# Reading a nanobody interface on a DUF3148 protein

A lone arginine stands out on this face of the target, a DUF3148 domain-containing protein from Cyanobacteriota. It is the only positive side chain in a site built largely from strands.

Target sequence: MSQSERIRVGDRVKILQPDYVAERMGVVVSPEELPGGQTTGRWIIQVDAEDILLSLTPQEFEVLS

Starting nanobody (VHH) sequence: AVQLQASGGGFVQPGGSLRLSCAASGFTFSLGAMGWFRQAPGKEREFVSSIRWRSGSTNYADSVKGRFTISRDNSKNTVYLQMNSLRAEDTATYYCAKGFDYRGGDPWHYWGQGTQVTVSS

Predicted starting complex, target first:
């Protein structure tokens, strides 16, 4: 059984926003953090095969697996 | 604290050169893009140049292509803007910024203090 409902660095994702990369695949690179180490609730996503970096809320992508 | 520290501005004659620096500190990630914007009094802030941290890919406003070069030093978390063949219309406060290709709201989320560039004969 998959335990992948929690977001983790290295997770593969389907991107939902923005429209120009919607339905593209990507990977979670890191949580977005403030200088003190507090997370913002956003995740940094690298789009597959592109030099495109996104800061997305959990509602803006789907974790695969 | 997250900081972007811009420096290197000054007074220069037309045709001269300046090199701006922007040091980034306090970030827990070194991904995304850094860039330069400028704003002259009474004008809208405009994009000048950007560089993507991972790939090193660059982008330039048409008004500065061929005259300005953006570069980075990963070991110092610093970006540079080499400004050559300066013109009076380059006079502005120059701001460095850090951001993403997309972030709901403003993709350029972090901003430094400006450094003044004045080009005058």
């Amino acid at each position: 059984m998959s335990q992948s409902e929690r977001i983790r660095v290295g997770d593969r994702v389907k991107i939902l926003q923005p429209d120009y990369v919607a339905e593209r695949m990507g990977v979670v690179v890191s949580p977005e953090e403030l200088p003190g180490g507090q997370t913002t609730g956003r995740w940094i996503i690298q789009v597959d095969a592109e030099d495109i970096l996104l800061s997305l809320t959990p509602q803006e992508f789907e974790v695969l697996s | 604290a997250v900081q972007l520290q811009a420096s290197g501005g000054g007074f220069v004659q037309p045709g001269g050169s300046l090199r701006l620096s922007c040091a980034a500190s306090g970030f827990t990630f070194s991904l995304g893009a850094m860039g330069w914007f400028r704003q002259a009094p009474g004008k809208e802030r405009e994009f000048v140049s950007s560089i993507r941290w991972r790939s090193g890919s660059t982008n330039y406003a048409d008004s500065v292509k061929g005259r300005f070069t953006i570069s980075r030093d990963n070991s110092k978390n610093t970006v540079y803007l080499q400004m050559n063949s300066l013109r009076a219309e380059d006079t502005a406060t120059y701001y460095c910024a850090k951001g993403f290709d997309y972030r709901g709201g403003d993709p350029w989320h972090y901003w430094g203090q400006g450094t003044q560039v004045t080009v005058s004969s």

All structures and binding outcomes here are computed, not measured. Numbering runs sequentially along each chain, without an antibody scheme. Each variant is made from and compared with the reference, the best design so far, which is initially the starting nanobody.

## F to L at position 100

Q: In the binder's CDR3 loop, F100 rests against target I44, L53 and S55. What does leucine do here?

A: Predicted affinity decreases. No reliable pose emerges, but the smaller side chain probably covers this patch less fully.

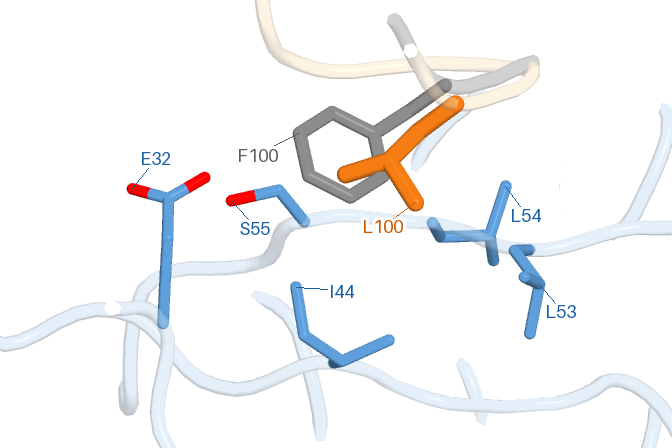
F to L at position 100 near target I44, L53 and S55, with the old side chain gray, the new one orange and target residues blue. Dashes in these pictures mark polar contacts in a single prediction; some don't hold up in repeat predictions, and the text doesn't count them.

## F to M at position 100

Q: How does flexible methionine compare with the F100 ring against target I44, L53 and S55?

A: It comes out behind in the prediction, with its placement uncertain. Hydrophobicity alone seems insufficient, suggesting that the flat ring matters.

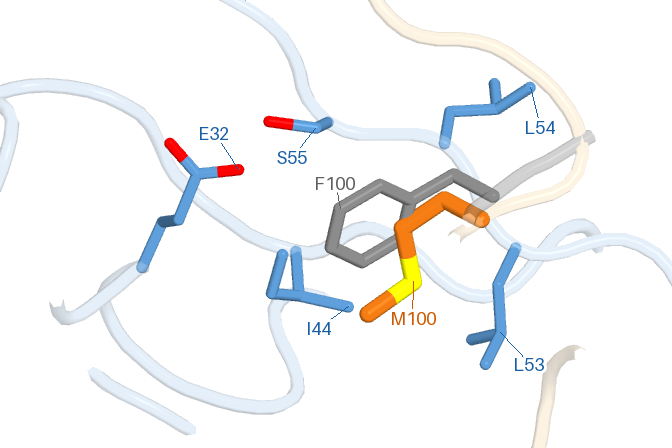
F to M at position 100, beside target I44, L53 and S55.

## R to E at position 103

Q: Binder R103 forms a salt bridge with target E32 and lies against target S55 and the like-charged R42. What follows from reversing its charge?

A: Predicted affinity decreases, and the pose is unresolved. Losing the E32 bridge plausibly outweighs any relief from repulsion by R42.

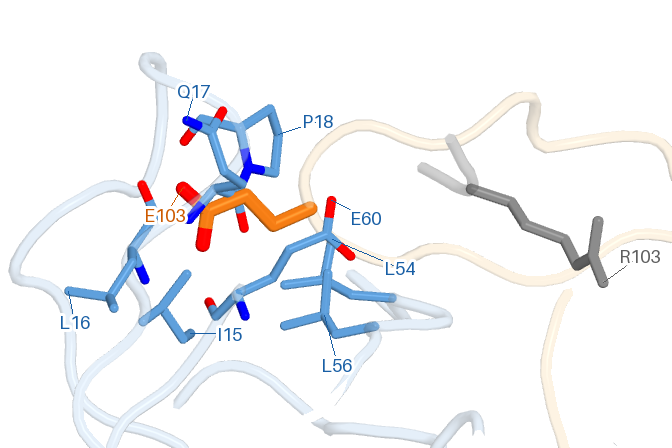
R to E at position 103, overlaid on the reference pose, with target Q17, P18, L56 and E60.

## Y to L at position 102, G to F at position 104

Q: Binder Y102 touches target P18 and L56, hydrogen-bonds to E60 and pairs backbones with S55. Binder G104 grazes target R42 and S55. What if both change?

A: The variant comes out behind in the prediction. It has no dependable pose, and the two replacements' effects cannot be separated.

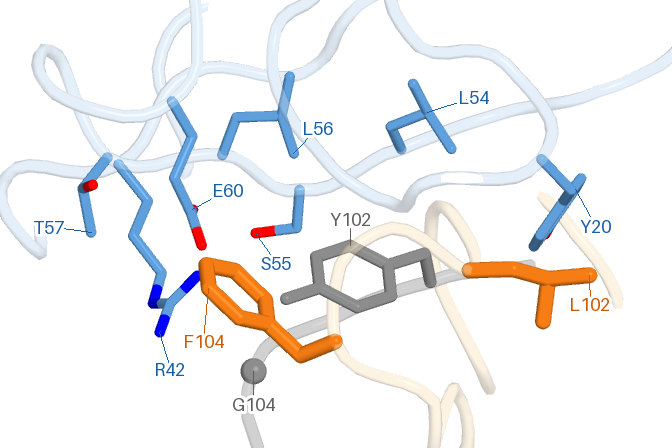
Y to L at position 102 and G to F at position 104, overlaid on the reference pose, with target R42, S55, L56 and E60.

## D to L at position 101

Q: Binder D101 contacts target I52 and hydrogen-bonds through its backbone to target Y20 and L53. Its side chain also bonds to the L53 backbone. How does leucine fare?

A: Predicted affinity decreases, leaving no trustworthy pose. Leucine's side chain cannot form hydrogen bonds, which may loosen the pairing with the target strand.

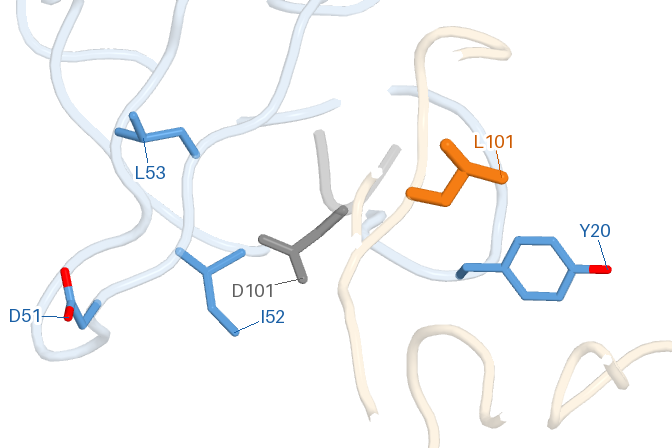
D to L at position 101, near target Y20, I52 and L53.

## S to R at position 55, Y to V at position 102

Q: The binder's S55, in CDR2, hydrogen-bonds to target D51, while its Y102 engages target P18, S55, L56 and E60. What do arginine and valine bring?

A: Together they come out behind in the prediction. The pose is uncertain, and either replacement could be responsible.

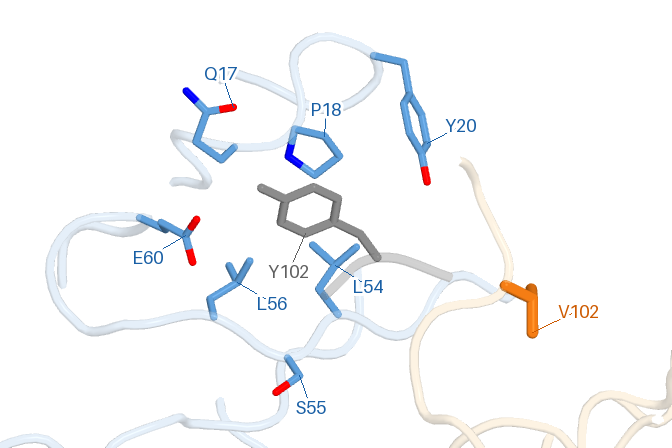
Y to V at position 102, overlaid on the reference pose, with target P18, L56 and E60.

## Y to V at position 102

Q: What if the only change is valine for binder Y102, which reaches target P18, L56 and E60?

A: Predicted affinity decreases with this replacement alone. No clear pose results, but valine probably lacks the reach, and it has no hydroxyl for E60.

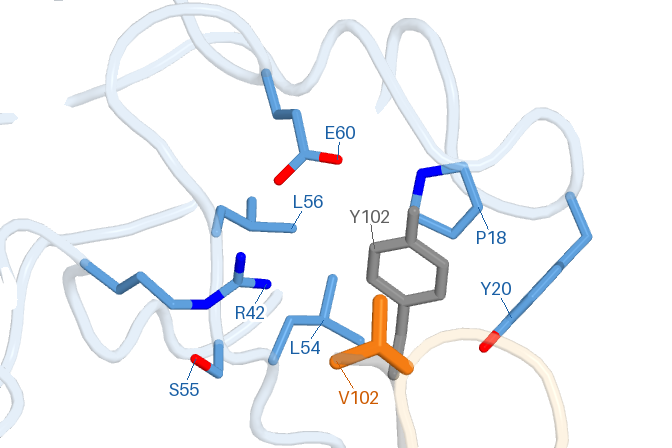
Y to V at position 102, among target P18, S55, L56 and E60.

## R to T at position 103

Q: How does small, neutral threonine compare with binder R103, the salt-bridge partner of target E32?

A: It comes out behind in the prediction, without a settled pose. Even with no negative charge added, losing arginine's reach and charge appears costly.

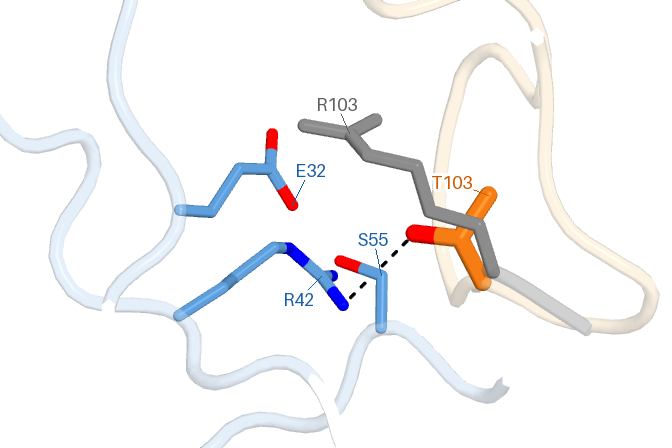
R to T at position 103, near target E32, R42 and S55.

## Y to T at position 102

Q: Binder Y102 offers a hydroxyl to target E60 and a ring to target P18 and L56. What happens with threonine, which also has a hydroxyl?

A: Predicted affinity decreases. The new contacts are uncertain, but a hydroxyl so near the backbone probably falls short of E60.

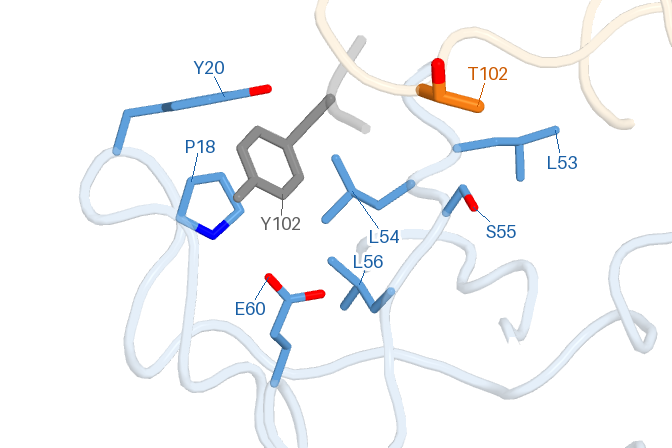
Y to T at position 102, with target P18, L56 and E60.

## G to A at position 26, R to D at position 103

Q: Binder G26, in CDR1, has no lasting target contact, whereas R103 pairs with target E32. How do alanine and aspartate fare?

A: The pair comes out behind in the prediction and cannot be placed reliably. The missing arginine is the likelier cause, though alanine's effect is not isolated.

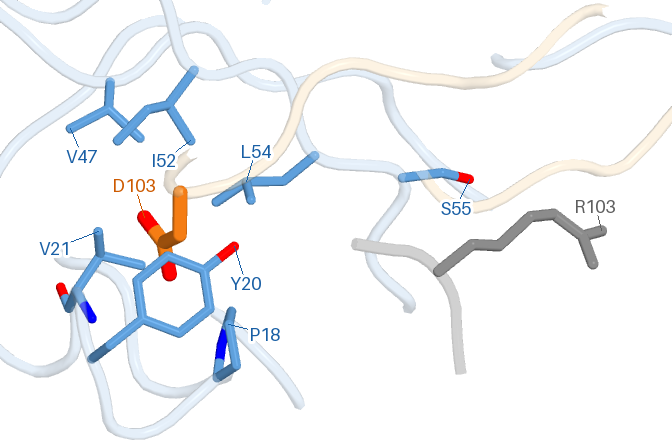
R to D at position 103, overlaid on the reference pose, with target Y20, I52, L54 and S55.

## T to E at position 28

Q: Binder T28 makes no consistent contact with the target. What does a negative charge do there?

A: Predicted affinity is essentially unchanged, so the reference stays. Binder E28 only brushes target V29 and S30, probably leaving its charge in water.

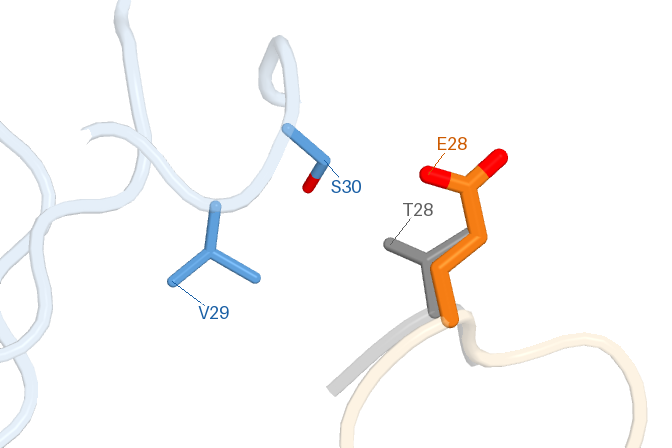
T to E at position 28, with the old binder overlaid on the new pose, near target V29 and S30.

## T to P at position 28, R to I at position 103

Q: Binder T28 has no regular partner, while R103 meets target E32, R42 and S55. What do two nonpolar replacements do?

A: Predicted affinity decreases, and no convincing pose forms. Isoleucine cannot make the salt bridge, a likely cost, although proline may contribute.

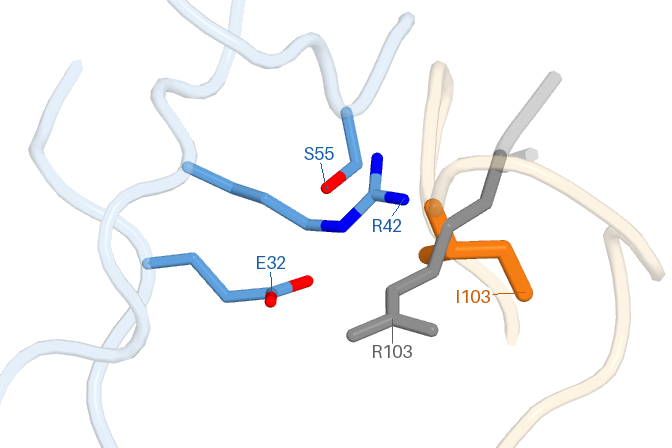
R to I at position 103, overlaid on the reference pose, with target E32, R42 and S55.

## W to V at position 53, S to K at position 57

Q: Neither W53 nor S57 in the binder's CDR2 keeps contact with the target. What happens when both change?

A: The variant comes out ahead in the prediction and becomes the reference. Neither new residue engages the target, but binder L31 now meets target Q46. The loops may settle differently, though neither replacement can take the credit alone.

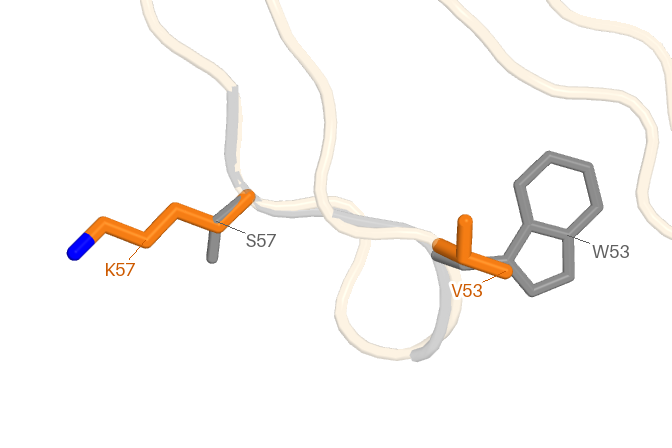
W to V at position 53 and S to K at position 57, with no target residue close enough to draw.

## R to I at position 103, G to P at position 104

Q: Binder R103 bridges to target E32, and the G104 backbone now hydrogen-bonds to target R42. How do isoleucine and proline compare?

A: Predicted affinity decreases sharply, with no reliable pose. Isoleucine removes the charge and proline restricts the backbone, so both interactions may suffer.

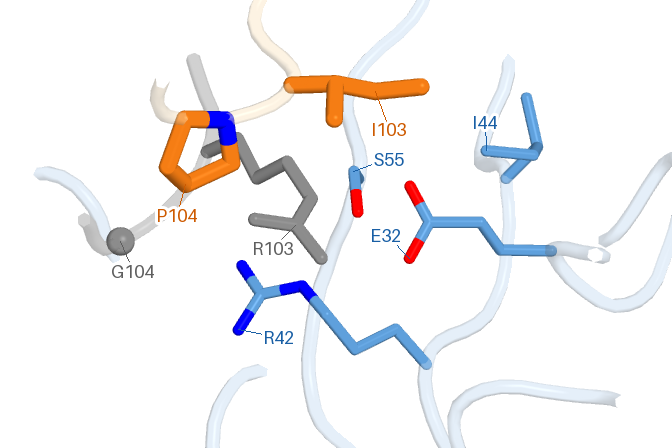
R to I at position 103 and G to P at position 104, near target E32, R42 and S55.

## T to L at position 28

Q: In this reference, binder T28 skims target V29 and S30. What does a larger, hydrophobic side chain do?

A: It comes out behind in the prediction. Binder L28 reaches target I44 and binder F27 meets target V29 and S30, while binder F29 leaves target I44 and L53. CDR1 seems to rearrange unfavorably despite its new contacts.

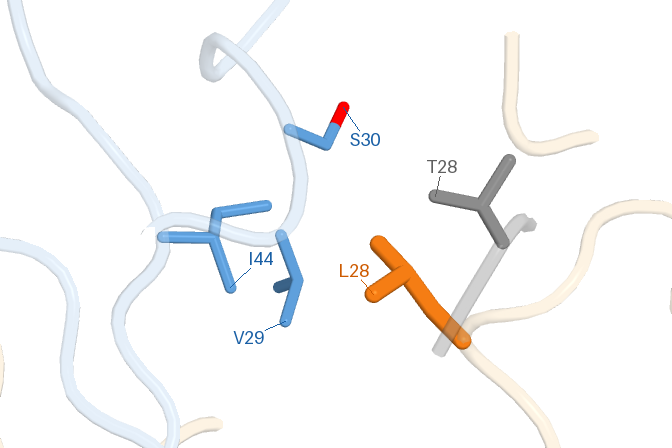
T to L at position 28, with target V29, S30 and I44.

## Y to G at position 110

Q: Binder Y110, in CDR3, hydrogen-bonds to the backbone of target E33. What follows from removing its side chain?

A: Predicted affinity increases, and the reference now carries G110. The glycine lightly touches target P35, and binder F29 loses contact with target I44 and L53. These contacts do not explain the gain, though less bulk might ease the fit.

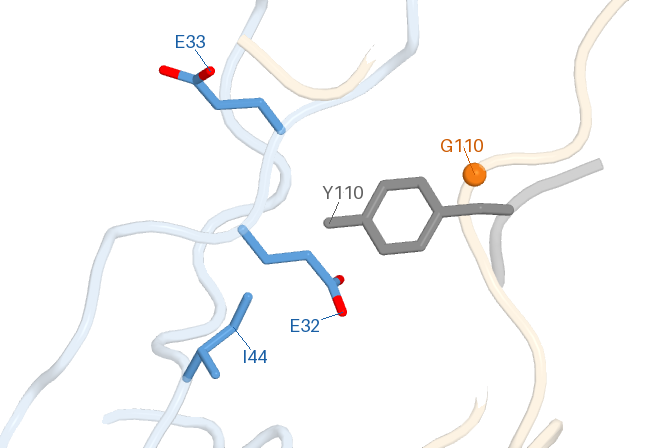
Y to G at position 110, near target E32, E33 and I44.

## F to S at position 100

Q: Binder F100 now lies across target I44, L53, L54 and S55. How does small, polar serine fare?

A: It comes out far behind in the prediction, with the pose unresolved. As with leucine and methionine, losing the ring probably leaves this patch poorly covered.

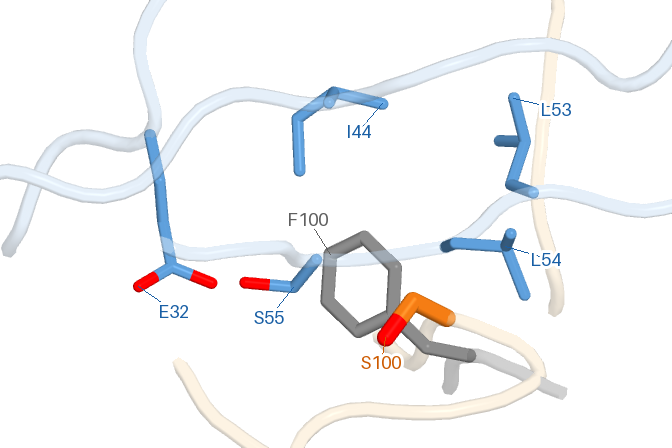
F to S at position 100, with target I44, L53, L54 and S55.

## R to Y at position 54

Q: Binder R54 leans against target D51. What does tyrosine do in its place?

A: Predicted affinity decreases steeply. Y54 holds no target contact, and binder R52 and H109 lose hydrogen bonds to the backbones of target D51 and E33, respectively. This wider disturbance may matter more than the lost R54 contact.

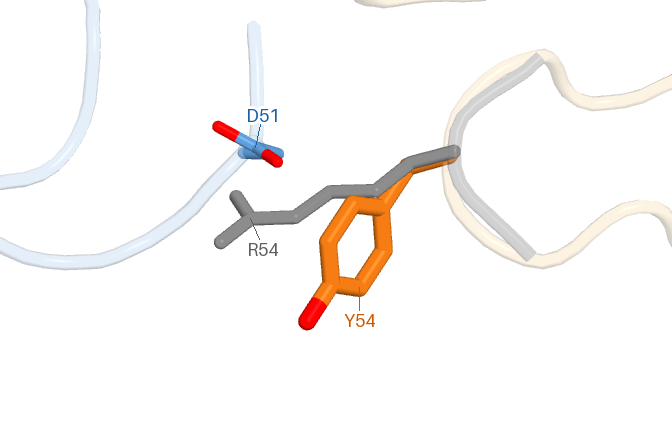
R to Y at position 54, with the old binder overlaid on the new pose, near target D51.

## A to F at position 33

Q: Binder A33, in CDR1, has no persistent target contact. What does adding a ring do?

A: The variant comes out ahead in the prediction and becomes the reference. F33 itself stays off the target, but binder V2 and F27 gain contact with target P35, and binder G26 pairs backbones with target L34. Binder L31, R54 and F100 release target Q46, D51 and L54, respectively. The ring may act indirectly by repositioning CDR1.

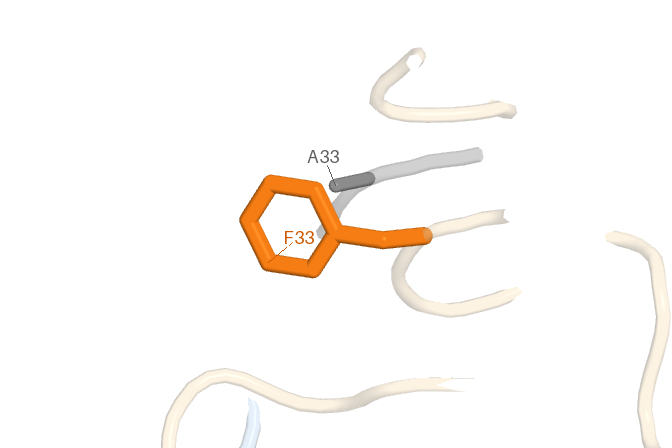
A to F at position 33, with no target residue close enough to draw.

## What this target wants from a binder

The best design carries A to F at position 33, W to V at position 53, S to K at position 57 and Y to G at position 110. It comes out far ahead of the start in the prediction, with a confidently modelled interface.

Final sequence: AVQLQASGGGFVQPGGSLRLSCAASGFTFSLGFMGWFRQAPGKEREFVSSIRVRSGKTNYADSVKGRFTISRDNSKNTVYLQMNSLRAEDTATYYCAKGFDYRGGDPWHGWGQGTQVTVSS

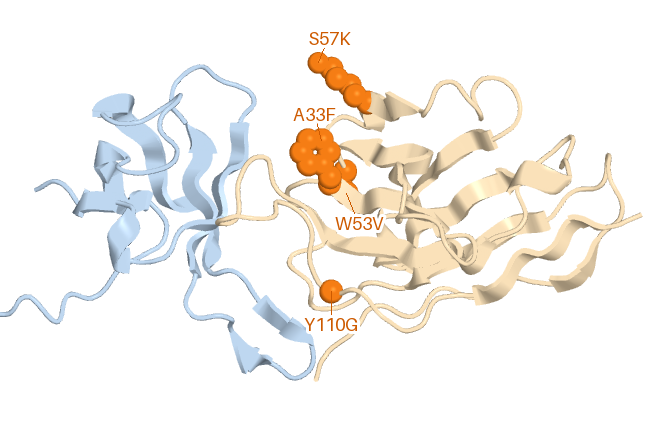
The final complex, with the target pale blue, the binder pale orange and side chains that differ from the start as orange spheres.

The predictions favor an intact core in the binder's CDR3. That means an aromatic ring at position 100 over target I44 and L53, and aspartate at 101 bonding to the target L53 backbone. It also means tyrosine at 102 spanning target P18, L56 and E60, and arginine at 103 pairing with target E32 despite nearby R42.

Around this core, the favored model places binder R52 against target D51, binder L31 on target I44 and L53, and binder positions 26 to 28 along target E33 to P35.

The predictions disfavor replacing the core with the aliphatic, small polar or oppositely charged residues tried here, as well as tyrosine at 54 and leucine at 28. They favor keeping the core's chemistry and adjusting surrounding positions, where the retained replacements make little or no direct contact with the target.